# Reading a minibinder's interface, one change at a time

The target is a DUF3558 domain-containing protein from Actinomycetota, possibly a single domain of it: MKSLKITALLATLTLLAGCSSSSSESAQSIVMTSPTACEIQSLVDAFDAAVPGSQYVPTAWQPSEGTDLYDAINSGGIACSYGIQVAEVGGTVLFGNLDLAQWEKKKAQWLQAGQIAVDLPGIDESDAVMLKEGSTGADEMHIWGVNLFIHGVWIQVNASFLQNLDEALPIIEAAISALAQ

The starting design is a 72-residue minibinder: DEIEIIYEDERLLITKDGDKIKVFQRKGDEWVEIMYWEKDTEDFTAEYKDGVLTVTDADGNEEEIPIFMPYQ

Predicted complex (target, then binder):
Amino acid sequence: MKSLKITALLATLTLLAGCSSSSSESAQSIVMTSPTACEIQSLVDAFDAAVPGSQYVPTAWQPSEGTDLYDAINSGGIACSYGIQVAEVGGTVLFGNLDLAQWEKKKAQWLQAGQIAVDLPGIDESDAVMLKEGSTGADEMHIWGVNLFIHGVWIQVNASFLQNLDEALPIIEAAISALAQ
Amino acid sequence: DEIEIIYEDERLLITKDGDKIKVFQRKGDEWVEIMYWEKDTEDFTAEYKDGVLTVTDADGNEEEIPIFMPYQ
């Protein structure tokens, strides 16, 4: 069972009788971190399900300052691309290690830029915003994506084939399953 | 006139600006710089095809830089 942290927390509660575990008394949210490499089978599988033949696509990141890509990498996170490179179909998943204040700052900026707060079905501990579908003409290519914060990790999913949140959920779930503790 | 367009479509713009290669992504009605590479000299050429930027120096040496910026 990979999420035994909650069970371990319960075991810690049985130990509360033994000492001043004031740090554990807050029942702090489990804090996780970005994966350290992009060869993530759950993400490969999720992208392959959406676009058959998708693979991890190595990308030489040299992020410019002031971008989400820079912020993700500078936070100790990574950026991972998956898809069919020669067809230029696929997406990018960013992972960033943020504290709450950093997340709230980015969220405020996205909301001011017109993104919309959303609930992610089945992912109750997350905070999320998404790009509004169809904010530009419906017959044009548009960027569709989602930003979420869960367990101290910022995850951004952008994909060329996404049309709505329901299509993004399998990819979001795959990314969450890749987080480390 | 130092800025050369290496590649441009509706979502991706790659330029040579002197000794720098810059990659821009379309966001709304703006081009936003997302990546760059600084070379030791302006004496190089570059070509982008099928997600790969090929940089050729004055001696004819090639470097392939994968740039995957998916867009539909």

The binder's fourth strand lies along a target loop, pairing with the backbone of Q62 and S64. Its tail crosses the target's strands near E88 to G91. All structures and binding outcomes here are computed, not measured.

Each mutant is compared with the template, the best design so far. Changes are always in the binder, and the partners named for binder residues belong to the target.

## 1. E33Y

How does E33Y, in strand 4, affect binding?

Result: Predicted binding weakens. E33 hydrogen-bonds to the target's S64 and rests against it. A bulky ring may fit this polar contact poorly, but the mutant cannot be placed reliably enough to tell.

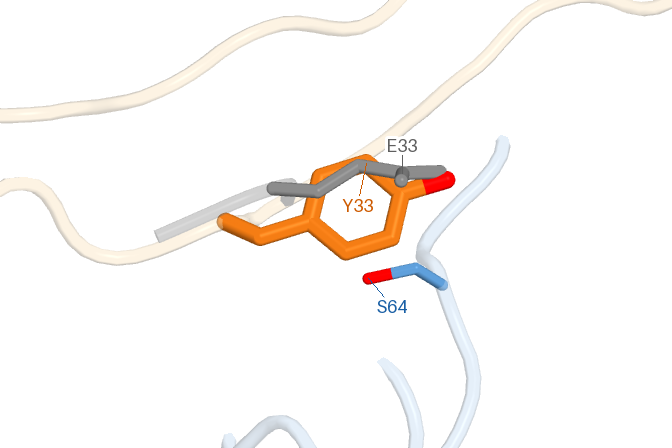
E33Y beside target S64, with the old side chain gray, the new one orange and target residues blue. Each close-up shows one of several predicted models, with close polar atoms joined by dashes; the description keeps to bonds found in a majority of the models.

## 2. P66E

What should we expect from P66E, in strand 7?

Result: Binding is likely comparable. Glutamate gives up proline's packing against P58 and T59 but keeps the backbone hydrogen bond to A60, which may matter more than the ring.

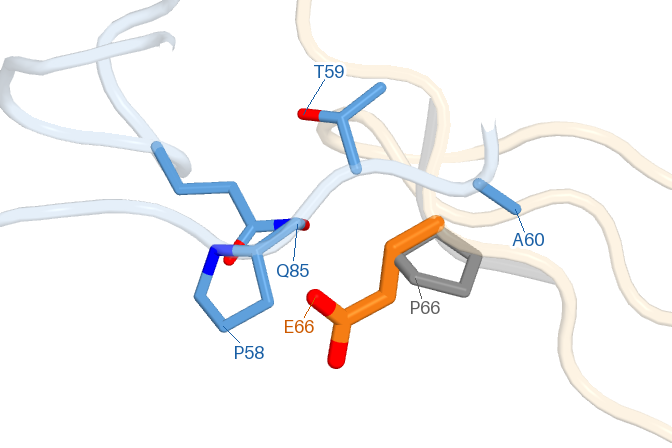
P66E with target P58, T59, A60 and Q85.

## 3. E33G

Would E33G cost the binder its grip?

Result: Yes, the modelled grip loosens. Glycine has no side chain to offer S64 and tends to destabilize strands. Either could contribute, though the mutant's position is uncertain.

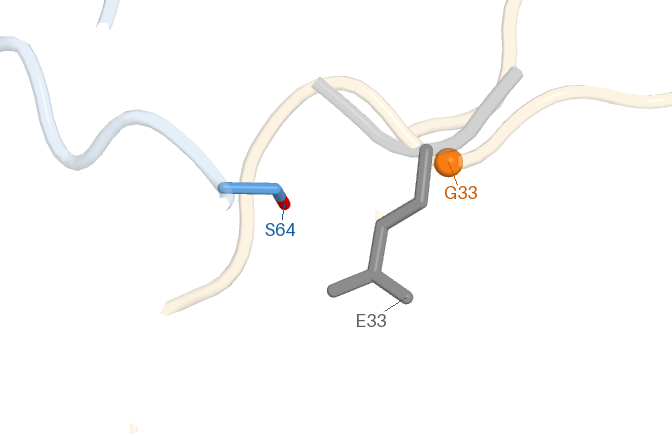
E33G beside target S64.

## 4. E33I

What does E33I do to binding strength?

Result: Predicted strength falls sharply, and no dependable pose emerges. Isoleucine suits strands but cannot make glutamate's hydrogen bond to S64, so favoring a strand seems insufficient.

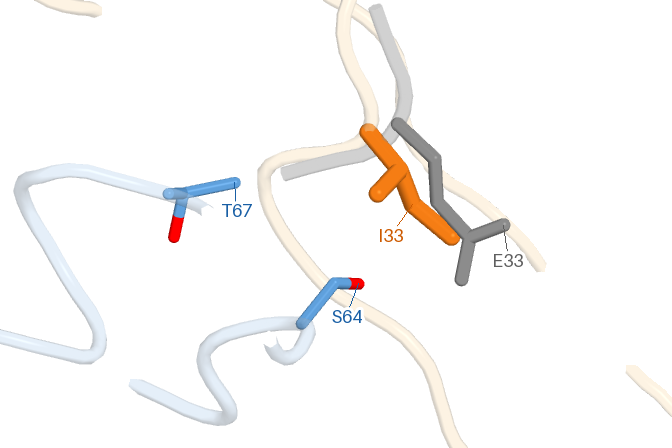
E33I laid onto the template's pose, with target S64 and T67.

## 5. E33S

How should E33S compare with the template?

Result: Binding is likely impaired. Serine can hydrogen-bond but may be too short to replace glutamate against S64. With the pose unresolved, that remains an inference.

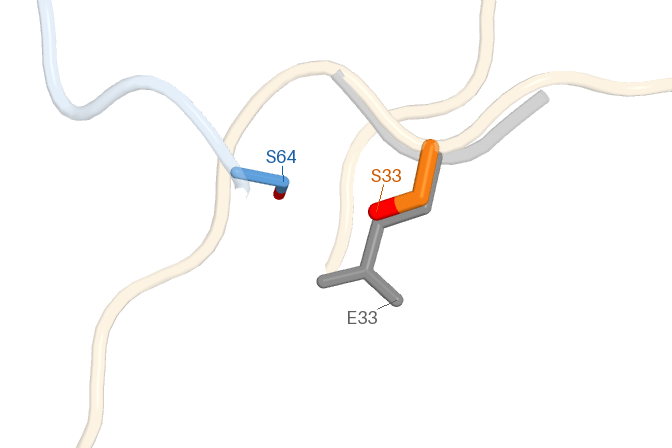
E33S laid onto the template's pose, beside target S64.

## 6. F68K

Would F68K, in the tail loop, loosen the hold?

Result: Yes, the predicted hold weakens. F68 nestles against V57, S81, G83, Q85 and E88. Slender lysine may offer too little in exchange for that broad contact, though its placement is uncertain.

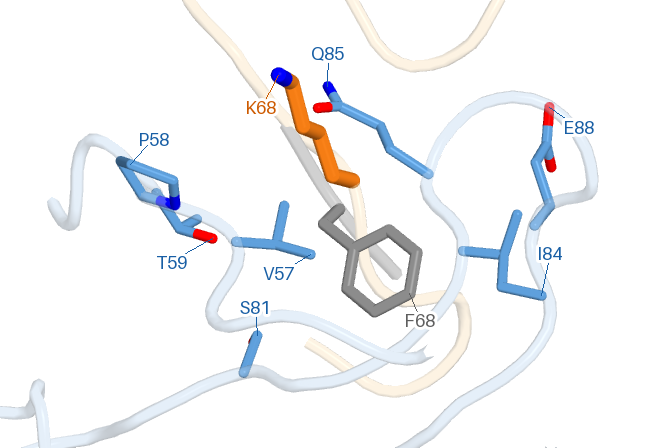
F68K laid onto the template's pose, with target V57, S81, Q85, E88 and neighbors.

## 7. Y71N

How does Y71N, further along the tail, affect binding?

Result: Computed binding is essentially unaffected. Tyrosine only grazes S160, while asparagine settles against it, and binder R11 gains contact with M141. The ring seems to contribute little in this template.

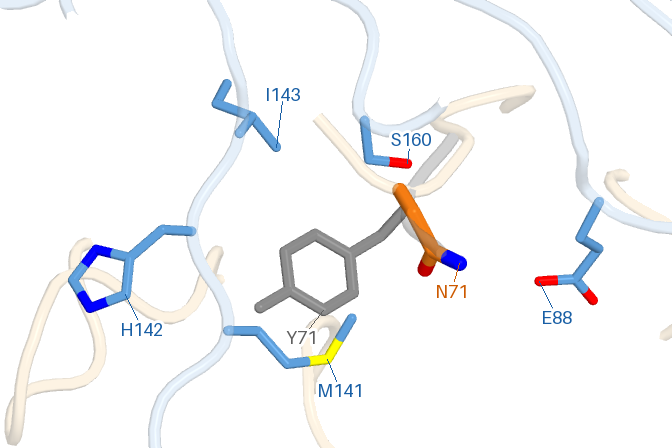
Y71N with target M141, I143, S160 and neighbors.

## 8. E33L

What is the outlook for E33L?

Result: Binding is likely much impaired, with no trustworthy pose. Leucine approaches glutamate's size but has no polar tip for S64, suggesting that bulk alone cannot substitute.

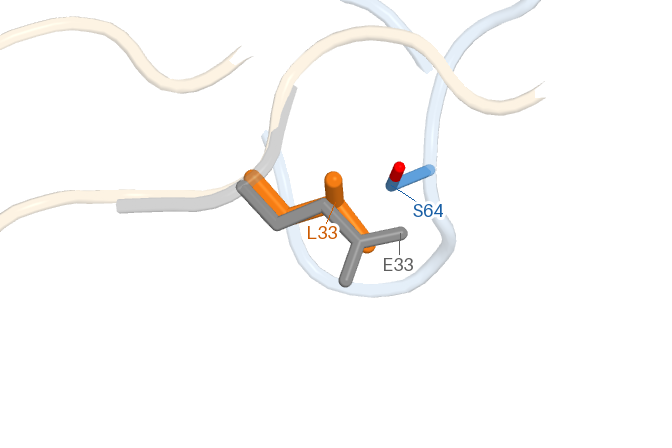
E33L laid onto the template's pose, beside target S64.

## 9. F68R

Would the F68R mutant lose its grip?

Result: No, the modelled grip stays about the same. The binder shifts, and arginine keeps contact with S81 while hydrogen-bonding to Q85 and the backbone of I84 and V89. Its flat head has more donor groups than lysine's tip, which may compensate for the lost ring. The template keeps F68.

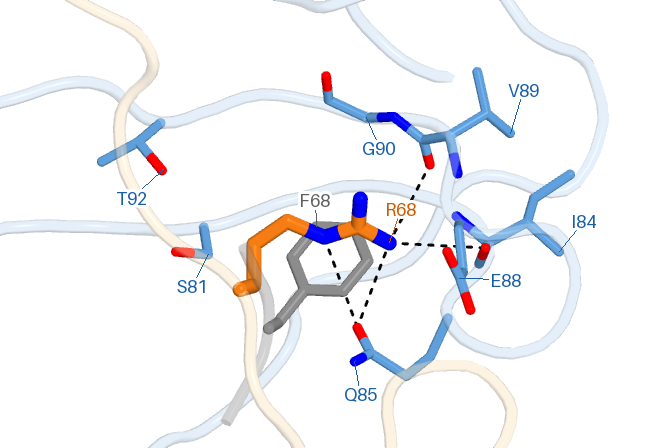
F68R with target S81, I84, Q85, V89 and neighbors.

## 10. E33R

What happens to binding with E33R?

Result: Predicted strength drops steeply. Arginine lengthens the side chain facing S64 and reverses its charge. Without a credible pose, the two effects cannot be separated.

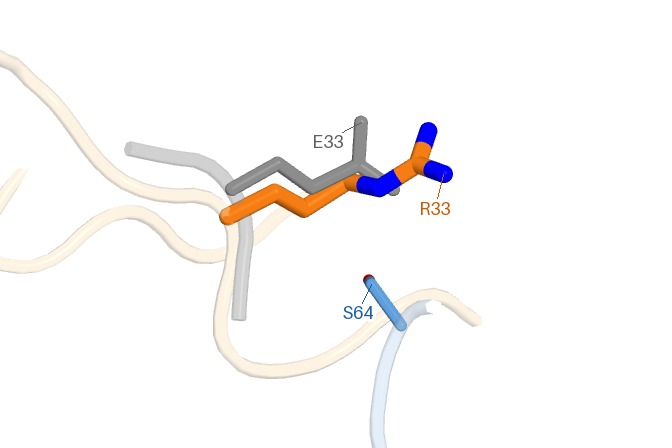
E33R laid onto the template's pose, beside target S64.

## 11. D9S

How should D9S, in an early loop, fare?

Result: Binding is likely improved. D9 sits near the target's E88, another negative charge. Neutral serine makes no lasting contact, so relief from repulsion is a plausible cause. Binder F68 also gains a backbone hydrogen bond to T59, while Q72 leaves M141. D9S joins the template.

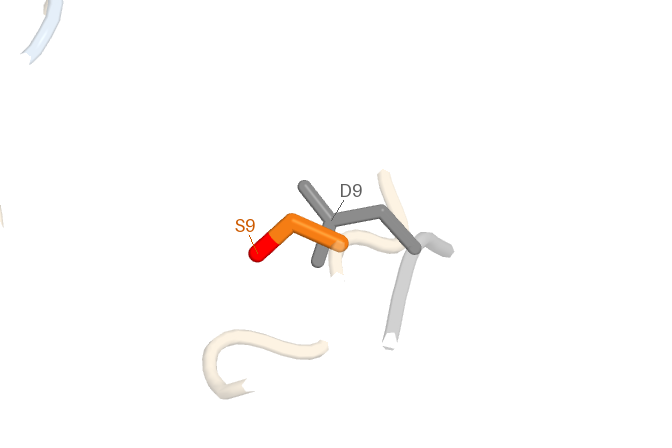
D9S, with no target residue close enough to draw.

## 12. Y48R

Would Y48R, in strand 5, weaken the grip?

Result: No, the predicted grip tightens. Tyrosine merely brushes E88, whereas arginine forms a salt bridge with it, a likely source of the gain. The binder also shifts: Y36 now lies against Q62 and P63, while M35 and W37 lose some packing. Y48R is carried forward.

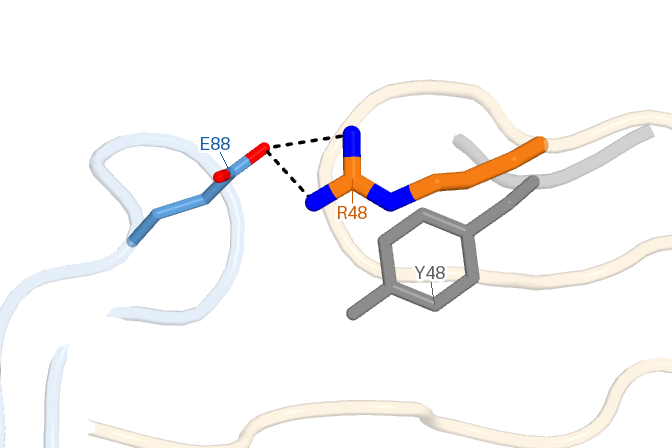
Y48R beside target E88.

## 13. R48K

How does R48K affect binding strength?

Result: Computed strength is about the same. Lysine preserves the salt bridge to E88, suggesting that positive charge matters more than the group carrying it. The template keeps R48.

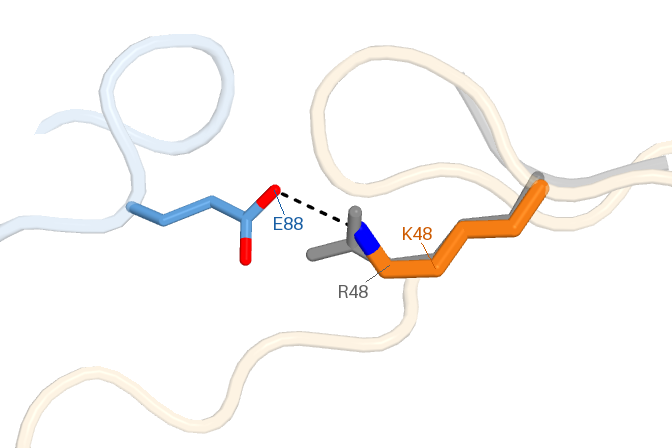
R48K beside target E88.

## 14. P70H

What should we expect from P70H, in the tail?

Result: Binding is likely improved. In the current template, proline leans on T92. Histidine lies against G90, G91 and I143 and makes a backbone hydrogen bond with T92. Glycines leave room for a flat ring, and replacing proline frees a backbone NH, so both may help.

Elsewhere, binder Y7 gains a hydrogen bond to D139 and R11 meets T136, although E10 approaches the like-charged E140. P70H enters the template.

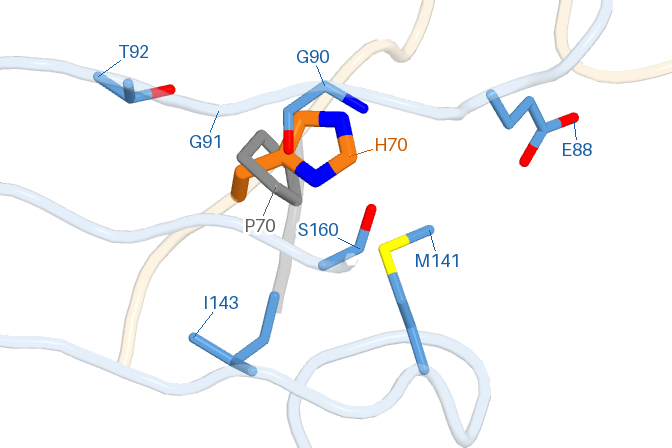
P70H with target G90, G91, T92, I143 and neighbors.

## 15. E33D

Would E33D loosen the binder's hold?

Result: Yes, the modelled hold loosens greatly. Aspartate keeps the charge and the hydrogen bond to S64 but loses the packing against it. Binder Y7 and R11 also lose D139 and T136. Glutamate's extra carbon may help seat the binder, though these contacts do not fully explain so large a drop.

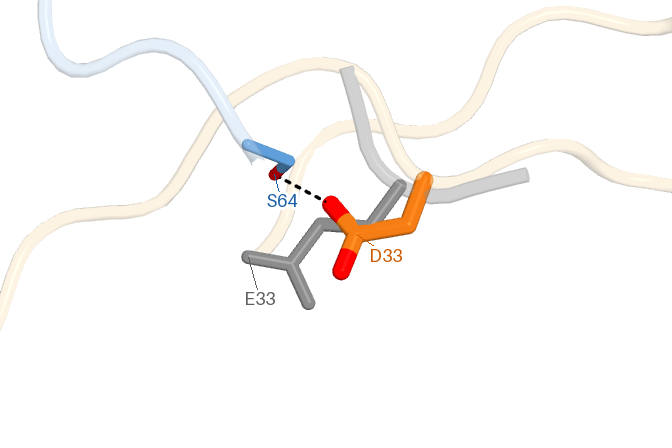
E33D beside target S64.

## 16. Y36T

What does Y36T, in strand 4, do to binding?

Result: Predicted binding weakens. Threonine keeps the backbone pairing with Q62 but loses the ring's contact with Q62 and P63. The binder shifts, and Y7 and R11 lose D139 and T136. The ring probably steadies this orientation, and the template keeps it.

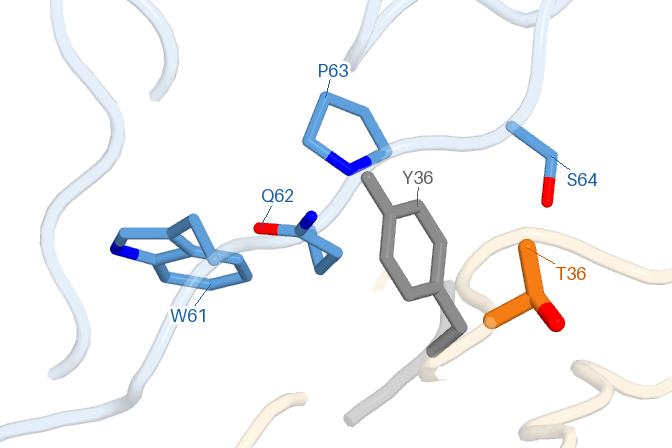
Y36T with target W61, Q62, P63 and S64.

## What the target asks of a binder

The best design combines D9S, Y48R and P70H, and is predicted to bind far better than the start, with a confidently modelled interface: DEIEIIYESERLLITKDGDKIKVFQRKGDEWVEIMYWEKDTEDFTAERKDGVLTVTDADGNEEEIPIFMHYQ

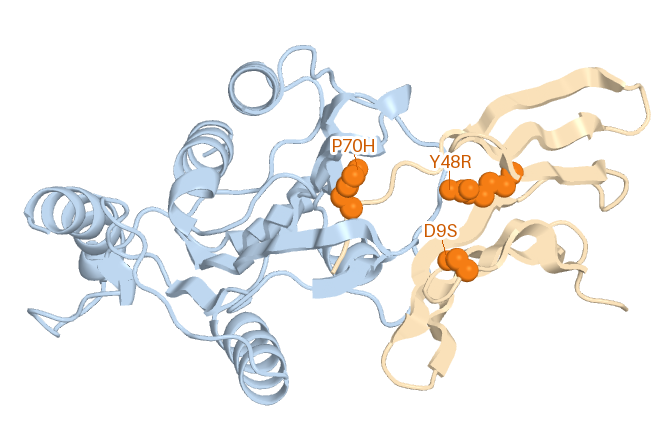
The final complex, with the target pale blue, the binder pale orange and the changed side chains as orange spheres.

The predictions favor a binder strand paired with the target's Q62 and S64, carrying glutamate at 33 and tyrosine at 36. Every replacement tried at 33 fares worse, whether aromatic, aliphatic, small, positive or a shorter acid. In the final model, binder I21, V23, M35, W37, L53 and I65 also form a hydrophobic cradle for the target's W61, though none is tested by a change.

In the tail, the predictions favor histidine over proline at 70, against the target's glycines. Position 68 accepts phenylalanine or arginine, but lysine is best avoided. Positions 66 and 71 tolerate the changes tried, although those precede Y71's final contacts with L69 and L94.

Near the target's acidic residues, the predictions favor neutral serine over aspartate at 9, and arginine or lysine at 48. R48 pairs with E88 at first and with D139 in the final model, so the preference seems to be for a positive charge facing this whole acidic patch.